# Side-chain substitutions in a nanobody against a Chromohalobacter restriction endonuclease

The target is a restriction endonuclease from Chromohalobacter, or possibly one domain of it.

Target sequence: MTHIGTFITESETSVKEKLSQALETLLERDSHLLTASATERSLSFRLGMYLQQAFPDWDVDIEYNRWSGPCKRTRHMTTVSHTADTDARTAYPDIIIHHRGTHENLAAIEVQKSTNSFGKHQDIKKIQSYKRDSGFHHAIFVDIGVGDDAGRTQVELMP

Starting nanobody, numbered sequentially rather than by an antibody scheme: QVQLVESGGGLVQAGGSLRLSCAASESLSSRSIMGWFRQAPGPEREFVATIKLSTDSTYYRNSVKGRFTISRDNAKNTVYLQMNNMKPEDTAVYYCAAYVLSLSTTISYDIYWGQGTQVTVSS

Folding the sequences together gives this model.
């Protein structure tokens, strides 16, 4: 039987529900990381693990710039304002949900552990560009509270 | 707005037991998570225990495993922390917390805190 590459797309409602399941697990199991002000990388790793559980038919990858693929890049935002923060990390989403080796790109996700007024606008512009330029069906911004704000979490699906 | 009221704090000798209660002002959705945090003089609040209201699944800080038990009474919107074999390092202000999911055009968890109750463990 010849295998024909097909995949099941996810509606915005389905993506929202699965995101909420992953966040629920993060809050349930990793409150210690949130109160200890863990790094964004640690939080992204844990969230990525729970996202993979919630999206079993997809591939969830973290720090995708290490996977060497031209189809996931965007040229937006990488060289605009801060030389220290304009490395390859800013050119790629923190987390992606996709099918590896294909252009089937479900979601691009940016994770921030605190509100940074200087960085937030750039992160939003960056994630929106993935939807327009790289064909991700959903562009998502996740703000995870830490320290005194541990547990306060906001998720926005960008238009 | 959810209000949380803690009770049961006080002074206890090392090795003793104490039970904290946290009553929520209203019934929380089953997807809510309730828990206990504590703050000793100095740095940030630290996690103690959580309970997921949908499954009664619990998680504990390692230093309290086997000594503390979080539980709830569904009918009373109340969460408990049973603290046994208490040690001087358990001395802190204990805060009840509730993470409440709002699922609309955005997804958010808001956190609600009680006012805290002092627990002091004497040597």
């Amino acid at each position: 039987m010849t295998h024909i590459g097909t995949f099941i797309t996810e509606s915005e409602t389905s993506v929202k529900e699965k995101l909420s399941q992953a966040l629920e697990t993060l809050l349930e199991r990793d409150s210690h990381l949130l109160t200890a002000s863990a790094t964004e990388r640690s939080l992204s790793f844990r969230l990525g693990m729970y996202l993979q559980q919630a999206f079993p038919d997809w591939d969830v990858d973290i720090e995708y710039n290490r996977w060497s693929g031209p189809c996931k890049r965007t040229r937006h935002m990488t060289t605009v304002s801060h030389t220290a923060d304009t490395d390859a990390r800013t050119a790629y989403p923190d987390i992606i949900i996709h099918h590896r080796g294909t252009h089937e790109n479900l979601a691009a996700i940016e994770v921030q552990k605190s509100t940074n007024s200087f960085g937030k606008h750039q992160d939003i512009k960056k994630i929106q560009s993935y939807k327009r330029d790289s064909g991700f069906h959903h562009a998502i911004f996740v703000d995870i509270g830490v320290g005194d704000d541990a547990g306060r979490t906001q998720v926005e699906l960008m238009p | 707005q959810v209000q949380l009221v803690e009770s049961g704090g006080g002074l206890v000798q090392a090795g003793g037991s104490l039970r904290l209660s946290c009553a929520a002002s209203e019934s929380l959705s089953s997807r809510s998570i309730m828990g206990w945090f504590r703050q000793a003089p100095g740095p940030e609040r630290e996690f103690v225990a959580t309970i997921k209201l949908s499954t009664d699944s619990t998680y504990y800080r390692n230093s309290v495993k086997g000594r503390f038990t979080i539980s709830r009474d569904n009918a009373k919107n109340t969460v408990y922390l049973q603290m046994n074999n208490m040690k001087p390092e358990d001395t802190a202000v204990y805060y009840c917390a509730a993470y409440v999911l709002s699922l609309s055009t955005t997804i958010s968890y808001d956190i609600y805190w009680g006012q805290g109750t002092q627990v002091t463990v004497s040597s």

All structures and binding outcomes here are computed predictions, and none is measured.

## Tyr99→Val

Tyr99→Val, in the binder's CDR3, is predicted to be damaging. Tyrosine rests against target Leu27 and Gly151 and forms a hydrogen bond with Ser31. Valine only grazes the first two and has no hydroxyl to offer the third. Elsewhere, binder Thr105 loses its backbone hydrogen bond to target Lys16. The short side chain probably leaves this site underfilled, and the starting design remains the parent sequence.

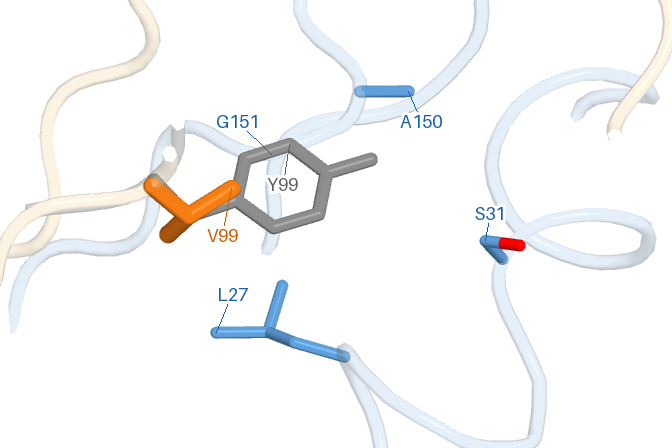
Tyr99→Val beside target Leu27, Ser31, Ala150 and Gly151, with the old side chain gray, the new one orange and target residues blue. Only one of the repeated predictions is pictured each time, with dashes for its possible hydrogen bonds; the discussion ignores those that don't recur across predictions.

## Ile111→Tyr

A large predicted loss follows Ile111→Tyr in CDR3. Isoleucine lies against Arg152 of the target, whereas the tyrosine variant cannot be placed reliably on the target at all. A long, rigid ring may be too much for this site, although there are no dependable new contacts to confirm that. Ile111 stays.

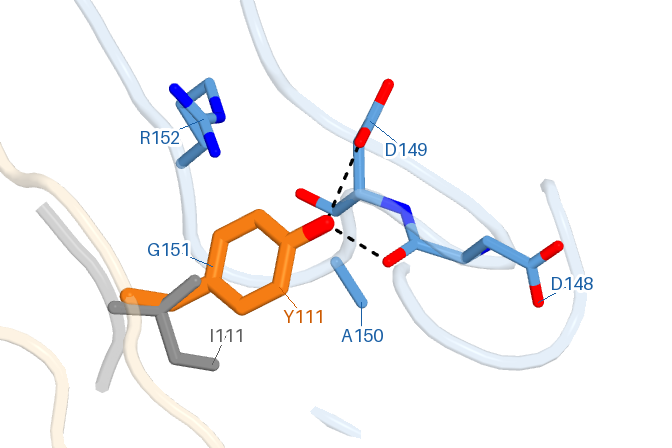
Ile111→Tyr next to target residues Asp148 through Arg152.

## Leu101→Ile

Exchanging CDR3 Leu101 for its isomer, Leu101→Ile, brings a predicted loss. Leucine only brushes target Ser20, and isoleucine brushes Ser20 and Glu24, so the direct contacts explain little. Around it, however, binder Tyr99 and Thr105 lose their hydrogen bonds to the target, and binder Ile107 leaves target Leu19. Branching closer to the backbone may unsettle the loop. The parent sequence keeps leucine.

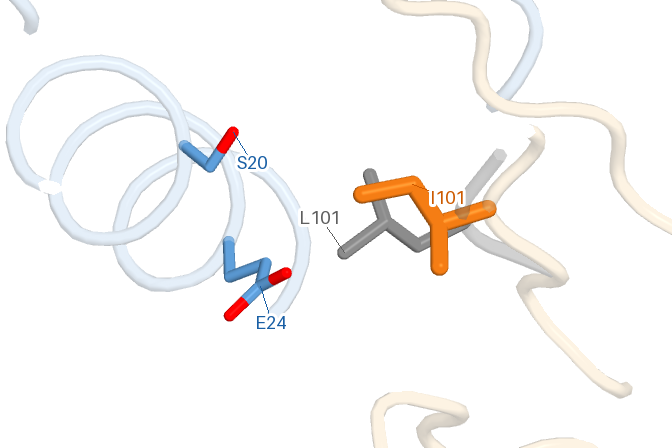
Leu101→Ile near target Ser20 and Glu24.

## Tyr109→Arg

Tyr109→Arg, also in CDR3, is predicted to be severely damaging. The tyrosine covers Leu23, Glu24 and Leu27 on a target helix, while its backbone forms a hydrogen bond with that of Thr153 on a target strand. With arginine, the model finds no trustworthy binding arrangement. Although Glu24 could in principle pair with a positive charge, the two leucines probably call for a nonpolar partner. The variant is dropped.

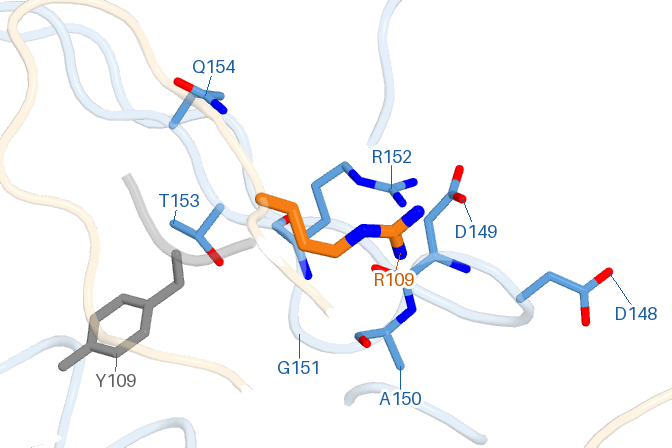
Tyr109→Arg laid onto the pose of the parent sequence, with target residues Asp148 through Gln154.

## Thr106→His

The CDR3 substitution Thr106→His is predicted to be tolerated, with no clear change. Threonine makes only glancing contact with target Lys16, Val155 and Glu156, and histidine settles against Glu156. The closer contact brings no evident benefit, which suggests that this side chain contributes little. Threonine is retained.

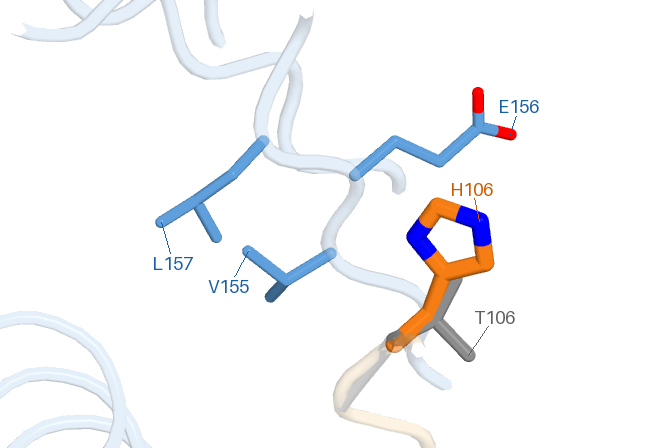
Thr106→His alongside target Val155, Glu156 and Leu157.

## Lys52→Arg

In CDR2, Lys52→Arg is predicted to be damaging. Lysine lies against target Glu24 and Glu28 and forms salt bridges with both. Arginine keeps those bridges and adds hydrogen bonds to target Thr25 and the backbone of Glu24, but it no longer fits snugly against Glu28. Binder Ile33 also loses Glu28, and binder Arg31 loses its hydrogen bond to target Ser20. The broader guanidinium group seems to buy polar contacts at the expense of the surrounding fit, so lysine stays.

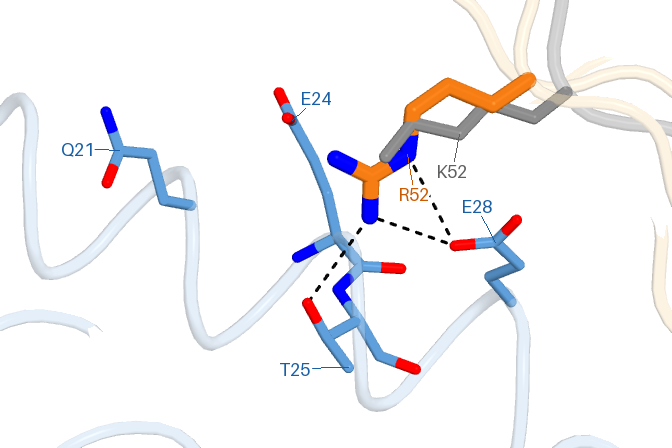
Lys52→Arg among target Gln21, Glu24, Thr25 and Glu28.

## Tyr109→Ile

Tyr109→Ile is predicted to be advantageous. Isoleucine gives up tyrosine's contacts with target Leu23 and Glu24, but keeps Leu27 and adds side-chain contact with Thr153, preserving the backbone hydrogen bond there. Its CDR3 neighbors also engage: Leu101 meets target Glu24, Leu103 meets target Lys16, and Thr106 bonds to the backbone of target Val155.

A compact nonpolar residue plausibly lets the whole loop seat more closely, and β-branched side chains generally suit an extended backbone. This variant becomes the parent sequence.

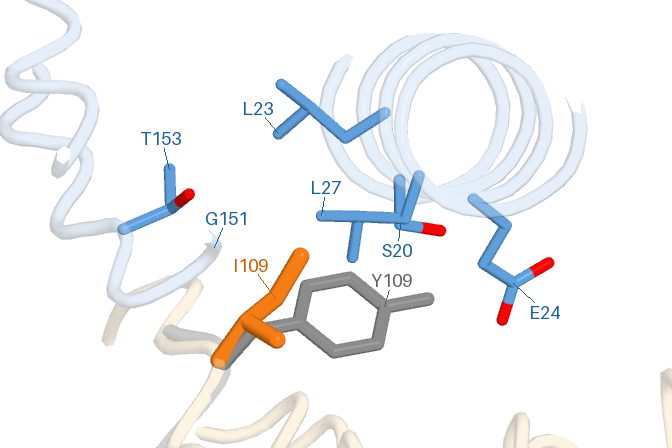
Tyr109→Ile with target Ser20, Leu23, Glu24, Leu27, Gly151 and Thr153.

## Ser57→Glu

A loss is predicted for Ser57→Glu in CDR2. The serine hydroxyl forms a hydrogen bond with target Glu28. Glutamate removes that bond and puts a negative charge close to the target's own carboxylate. Repulsion in place of a favorable interaction is the likely cause, and serine is kept.

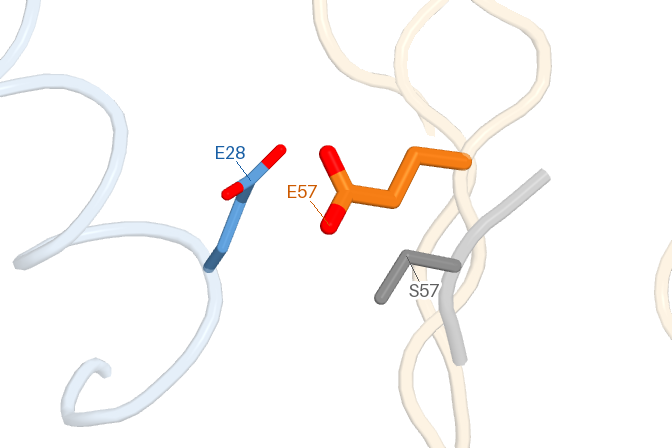
Ser57→Glu facing target Glu28.

## Thr105→Tyr

Thr105→Tyr, in CDR3, is predicted to be tolerated, leaving the design about level with the parent sequence. Both residues form a hydrogen bond to target Lys16 through their backbone. Because the main chain makes the contact, the side chain can apparently grow considerably without consequence. The substitution is not carried forward.

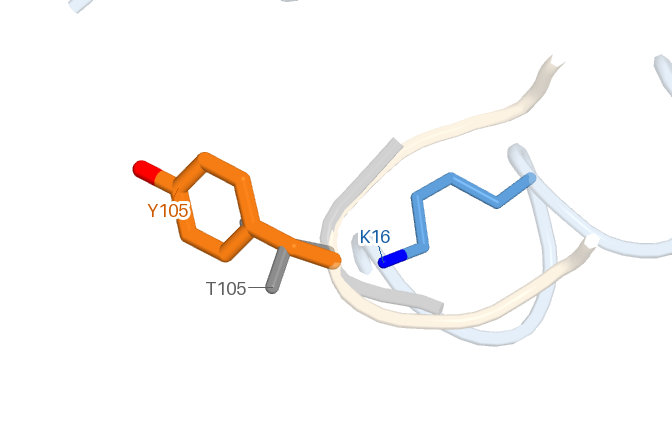
Thr105→Tyr beside target Lys16.

## Ile107→Ser

The CDR3 substitution Ile107→Ser produces a large predicted loss. Isoleucine nestles among target Lys16, Leu19, Ser20 and Val155, and its backbone pairs with that of Val155. The serine variant has no reliably modelled position on the target. Serine could supply the same backbone groups, so the missing hydrophobic bulk is the probable cause. Ile107 appears to be an anchor, and it remains.

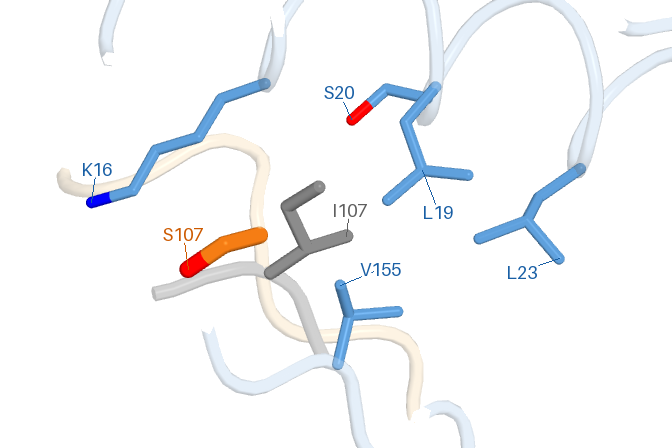
Ile107→Ser amid target Lys16, Leu19, Ser20, Leu23 and Val155.

## Tyr99→Phe

Removing a hydroxyl with Tyr99→Phe gives a predicted gain. In the current parent sequence, tyrosine touches target Leu27 and Gly151 but no longer forms a hydrogen bond with Ser31. Phenylalanine lies against Leu27 and Ser31. Binder Leu101 and Ile107 gain contact with target Leu27 and Leu23, respectively, although binder Thr50 loses its bond to the backbone of target Glu28 and other contacts shift.

Taken with the valine variant, this suggests that the site values the ring and can do without the hydroxyl. Phe99 joins Ile109 in the parent sequence.

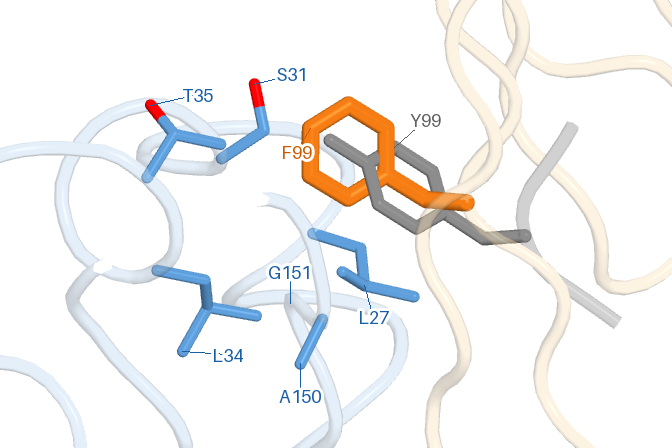
Tyr99→Phe with target Leu27, Ser31, Leu34, Thr35, Ala150 and Gly151.

## Leu101→Phe

Leu101→Phe is predicted to be strongly damaging. Leucine now rests on target Leu27, and phenylalanine spreads across Leu23, Glu24 and Leu27. As it does so, binder Ile107 and Ile109 both lose contact with target Leu23. The ring may be competing with its neighbors for the same surface. Since isoleucine also fares poorly here, leucine's particular shape seems to matter more than hydrophobicity alone, and leucine is retained.

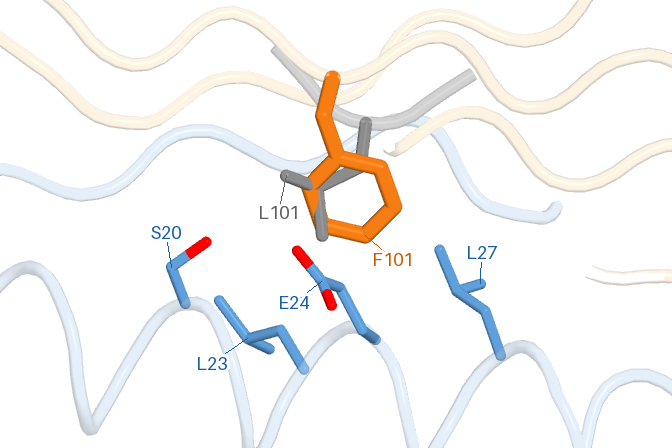
Leu101→Phe against target Ser20, Leu23, Glu24 and Leu27.

## Ser108→Gly

The predicted outcome of Ser108→Gly, in CDR3, is a loss. Serine and glycine both merely skim target Thr153 and Gln154, so their own contacts do not account for it. The adjacent binder Ile107 loses target Ser20 and Leu23, and binder Ser57 loses its bond to target Glu28. Glycine's flexibility may loosen the segment that holds Ile107 and Ile109 against the target. Serine stays.

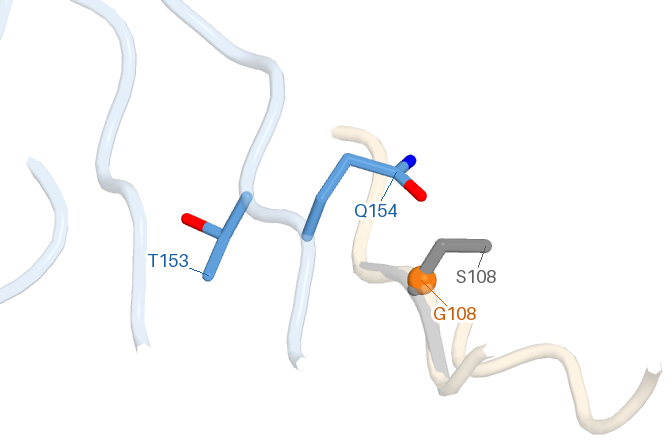
Ser108→Gly near target Thr153 and Gln154.

## Phe99→Trp

Enlarging the ring with Phe99→Trp is predicted to be advantageous. Tryptophan keeps phenylalanine's contacts with target Leu27 and Ser31, extends to Gly151, and forms a hydrogen bond with the backbone of Ala150. Some neighboring contacts are exchanged: binder Ile33 regains target Glu24, for example, while binder Leu101 leaves target Leu27.

The indole appears to span the gap between the target's helix and its loop, with a ring NH placed to donate a bond that phenylalanine cannot make. The parent sequence now carries Trp99 and Ile109.

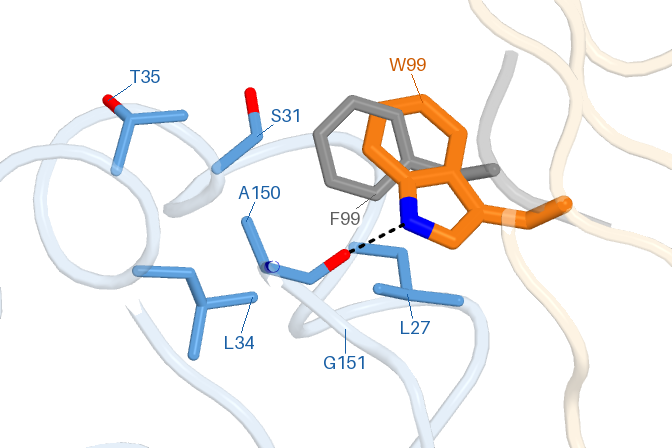
Phe99→Trp with target Leu27, Ser31, Leu34, Thr35, Ala150 and Gly151.

## Ile109→Trp

Ile109→Trp leads to a large predicted loss. Tryptophan keeps isoleucine's contacts with target Leu27 and Thr153, including the backbone hydrogen bond, and also reaches Ser20, Leu23 and Glu24. Yet binder Leu101 loses target Glu24, and binder Ser104 and Thr105 both lose their backbone bonds to target Lys16. The bulky ring probably props the loop away from the helix, a reading consistent with the predicted gain when isoleucine replaces tyrosine. Ile109 is kept.

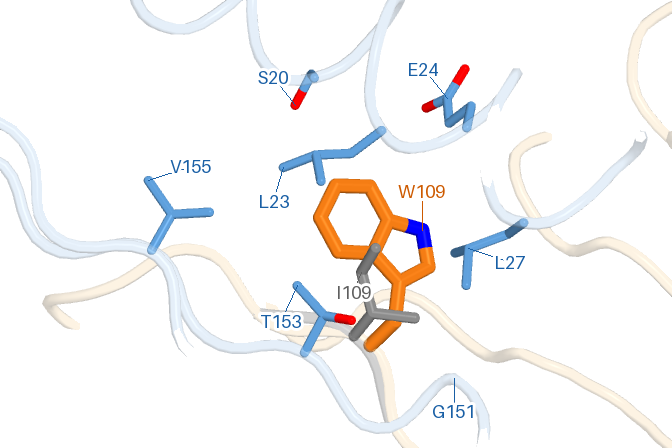
Ile109→Trp with target Ser20, Leu23, Glu24, Leu27, Gly151, Thr153 and Val155.

## Ser108→Gln

Ser108→Gln is predicted to be tolerated, with essentially no effect. Like serine, glutamine makes only faint contact with target Thr153 and Gln154. Set beside the glycine variant, this suggests that having a side chain to restrain the backbone matters more here than its length. The parent sequence is unchanged.

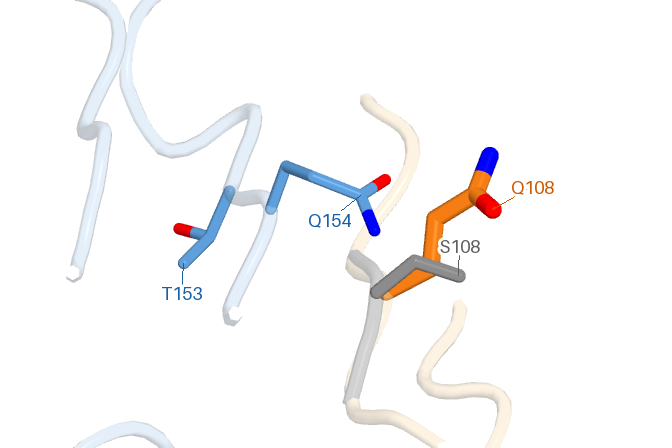
Ser108→Gln near target Thr153 and Gln154.

## Ile111→Leu

No appreciable change is predicted for Ile111→Leu. Both isomers rest against target Asp149, Ala150 and Arg152, and a new contact between binder Leu103 and target Glu17 brings no clear advantage. The site seems to accept either aliphatic shape, in contrast to the larger tyrosine. Isoleucine is retained.

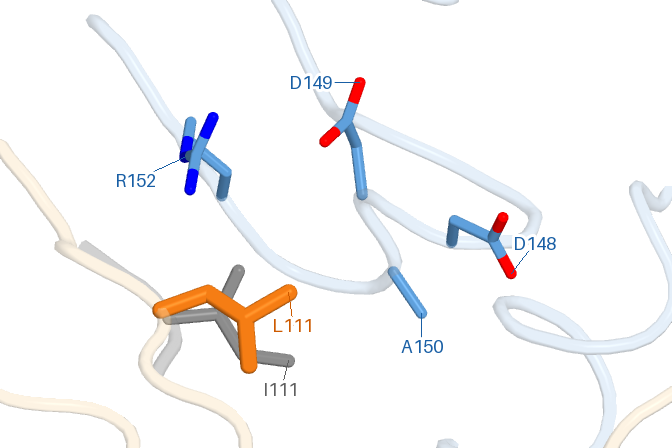
Ile111→Leu beside target Asp148, Asp149, Ala150 and Arg152.

## The resulting design

The best design carries Tyr109→Ile and Tyr99→Trp, the latter reached by way of phenylalanine. Its interface is modelled with confidence, and it shows a large predicted gain over the starting nanobody.

Final sequence: QVQLVESGGGLVQAGGSLRLSCAASESLSSRSIMGWFRQAPGPEREFVATIKLSTDSTYYRNSVKGRFTISRDNAKNTVYLQMNNMKPEDTAVYYCAAWVLSLSTTISIDIYWGQGTQVTVSS

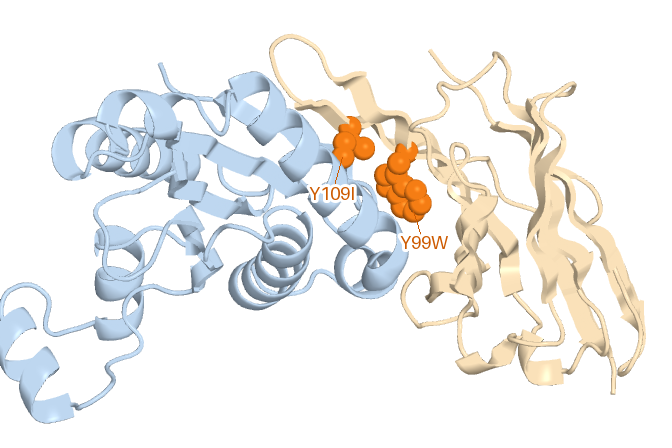
The whole final complex, with the target pale blue, the binder pale orange and the side chains that differ from the start as orange spheres.

## What the target wants from a binder

The predictions favor a CDR3 that fits nonpolar side chains between the target helix bearing Leu19, Leu23 and Leu27 and the loop and strand from Asp149 to Val155. Binder position 99 does best with a large aromatic, especially tryptophan, which also bonds to the target backbone. Positions 107 and 109 favor isoleucine, combining hydrophobic contact with backbone pairing to target Val155 and Thr153. Position 101 prefers leucine, and 111 accepts isoleucine or leucine. Positions 105, 106 and 108 appear more permissive, each tolerating a larger residue.

The acidic side of the helix is matched by positive or neutral polar groups. In the final model, binder Arg31 pairs with target Glu17 and Glu24, and binder Lys52, favored over arginine, pairs with Glu24. Binder framework residues Phe37, Phe47 and Trp113 add contact around target Ser31, His32 and Thr35, although no variant tests them.

The predictions argue against shrinking the side chains at binder positions 99 and 107, placing bulky rings at 101, 109 or 111, and introducing arginine at 109, glycine at 108 or a negative charge at 57. They favor side chains that fill their own site while leaving the neighboring contacts and backbone hydrogen bonds largely in place.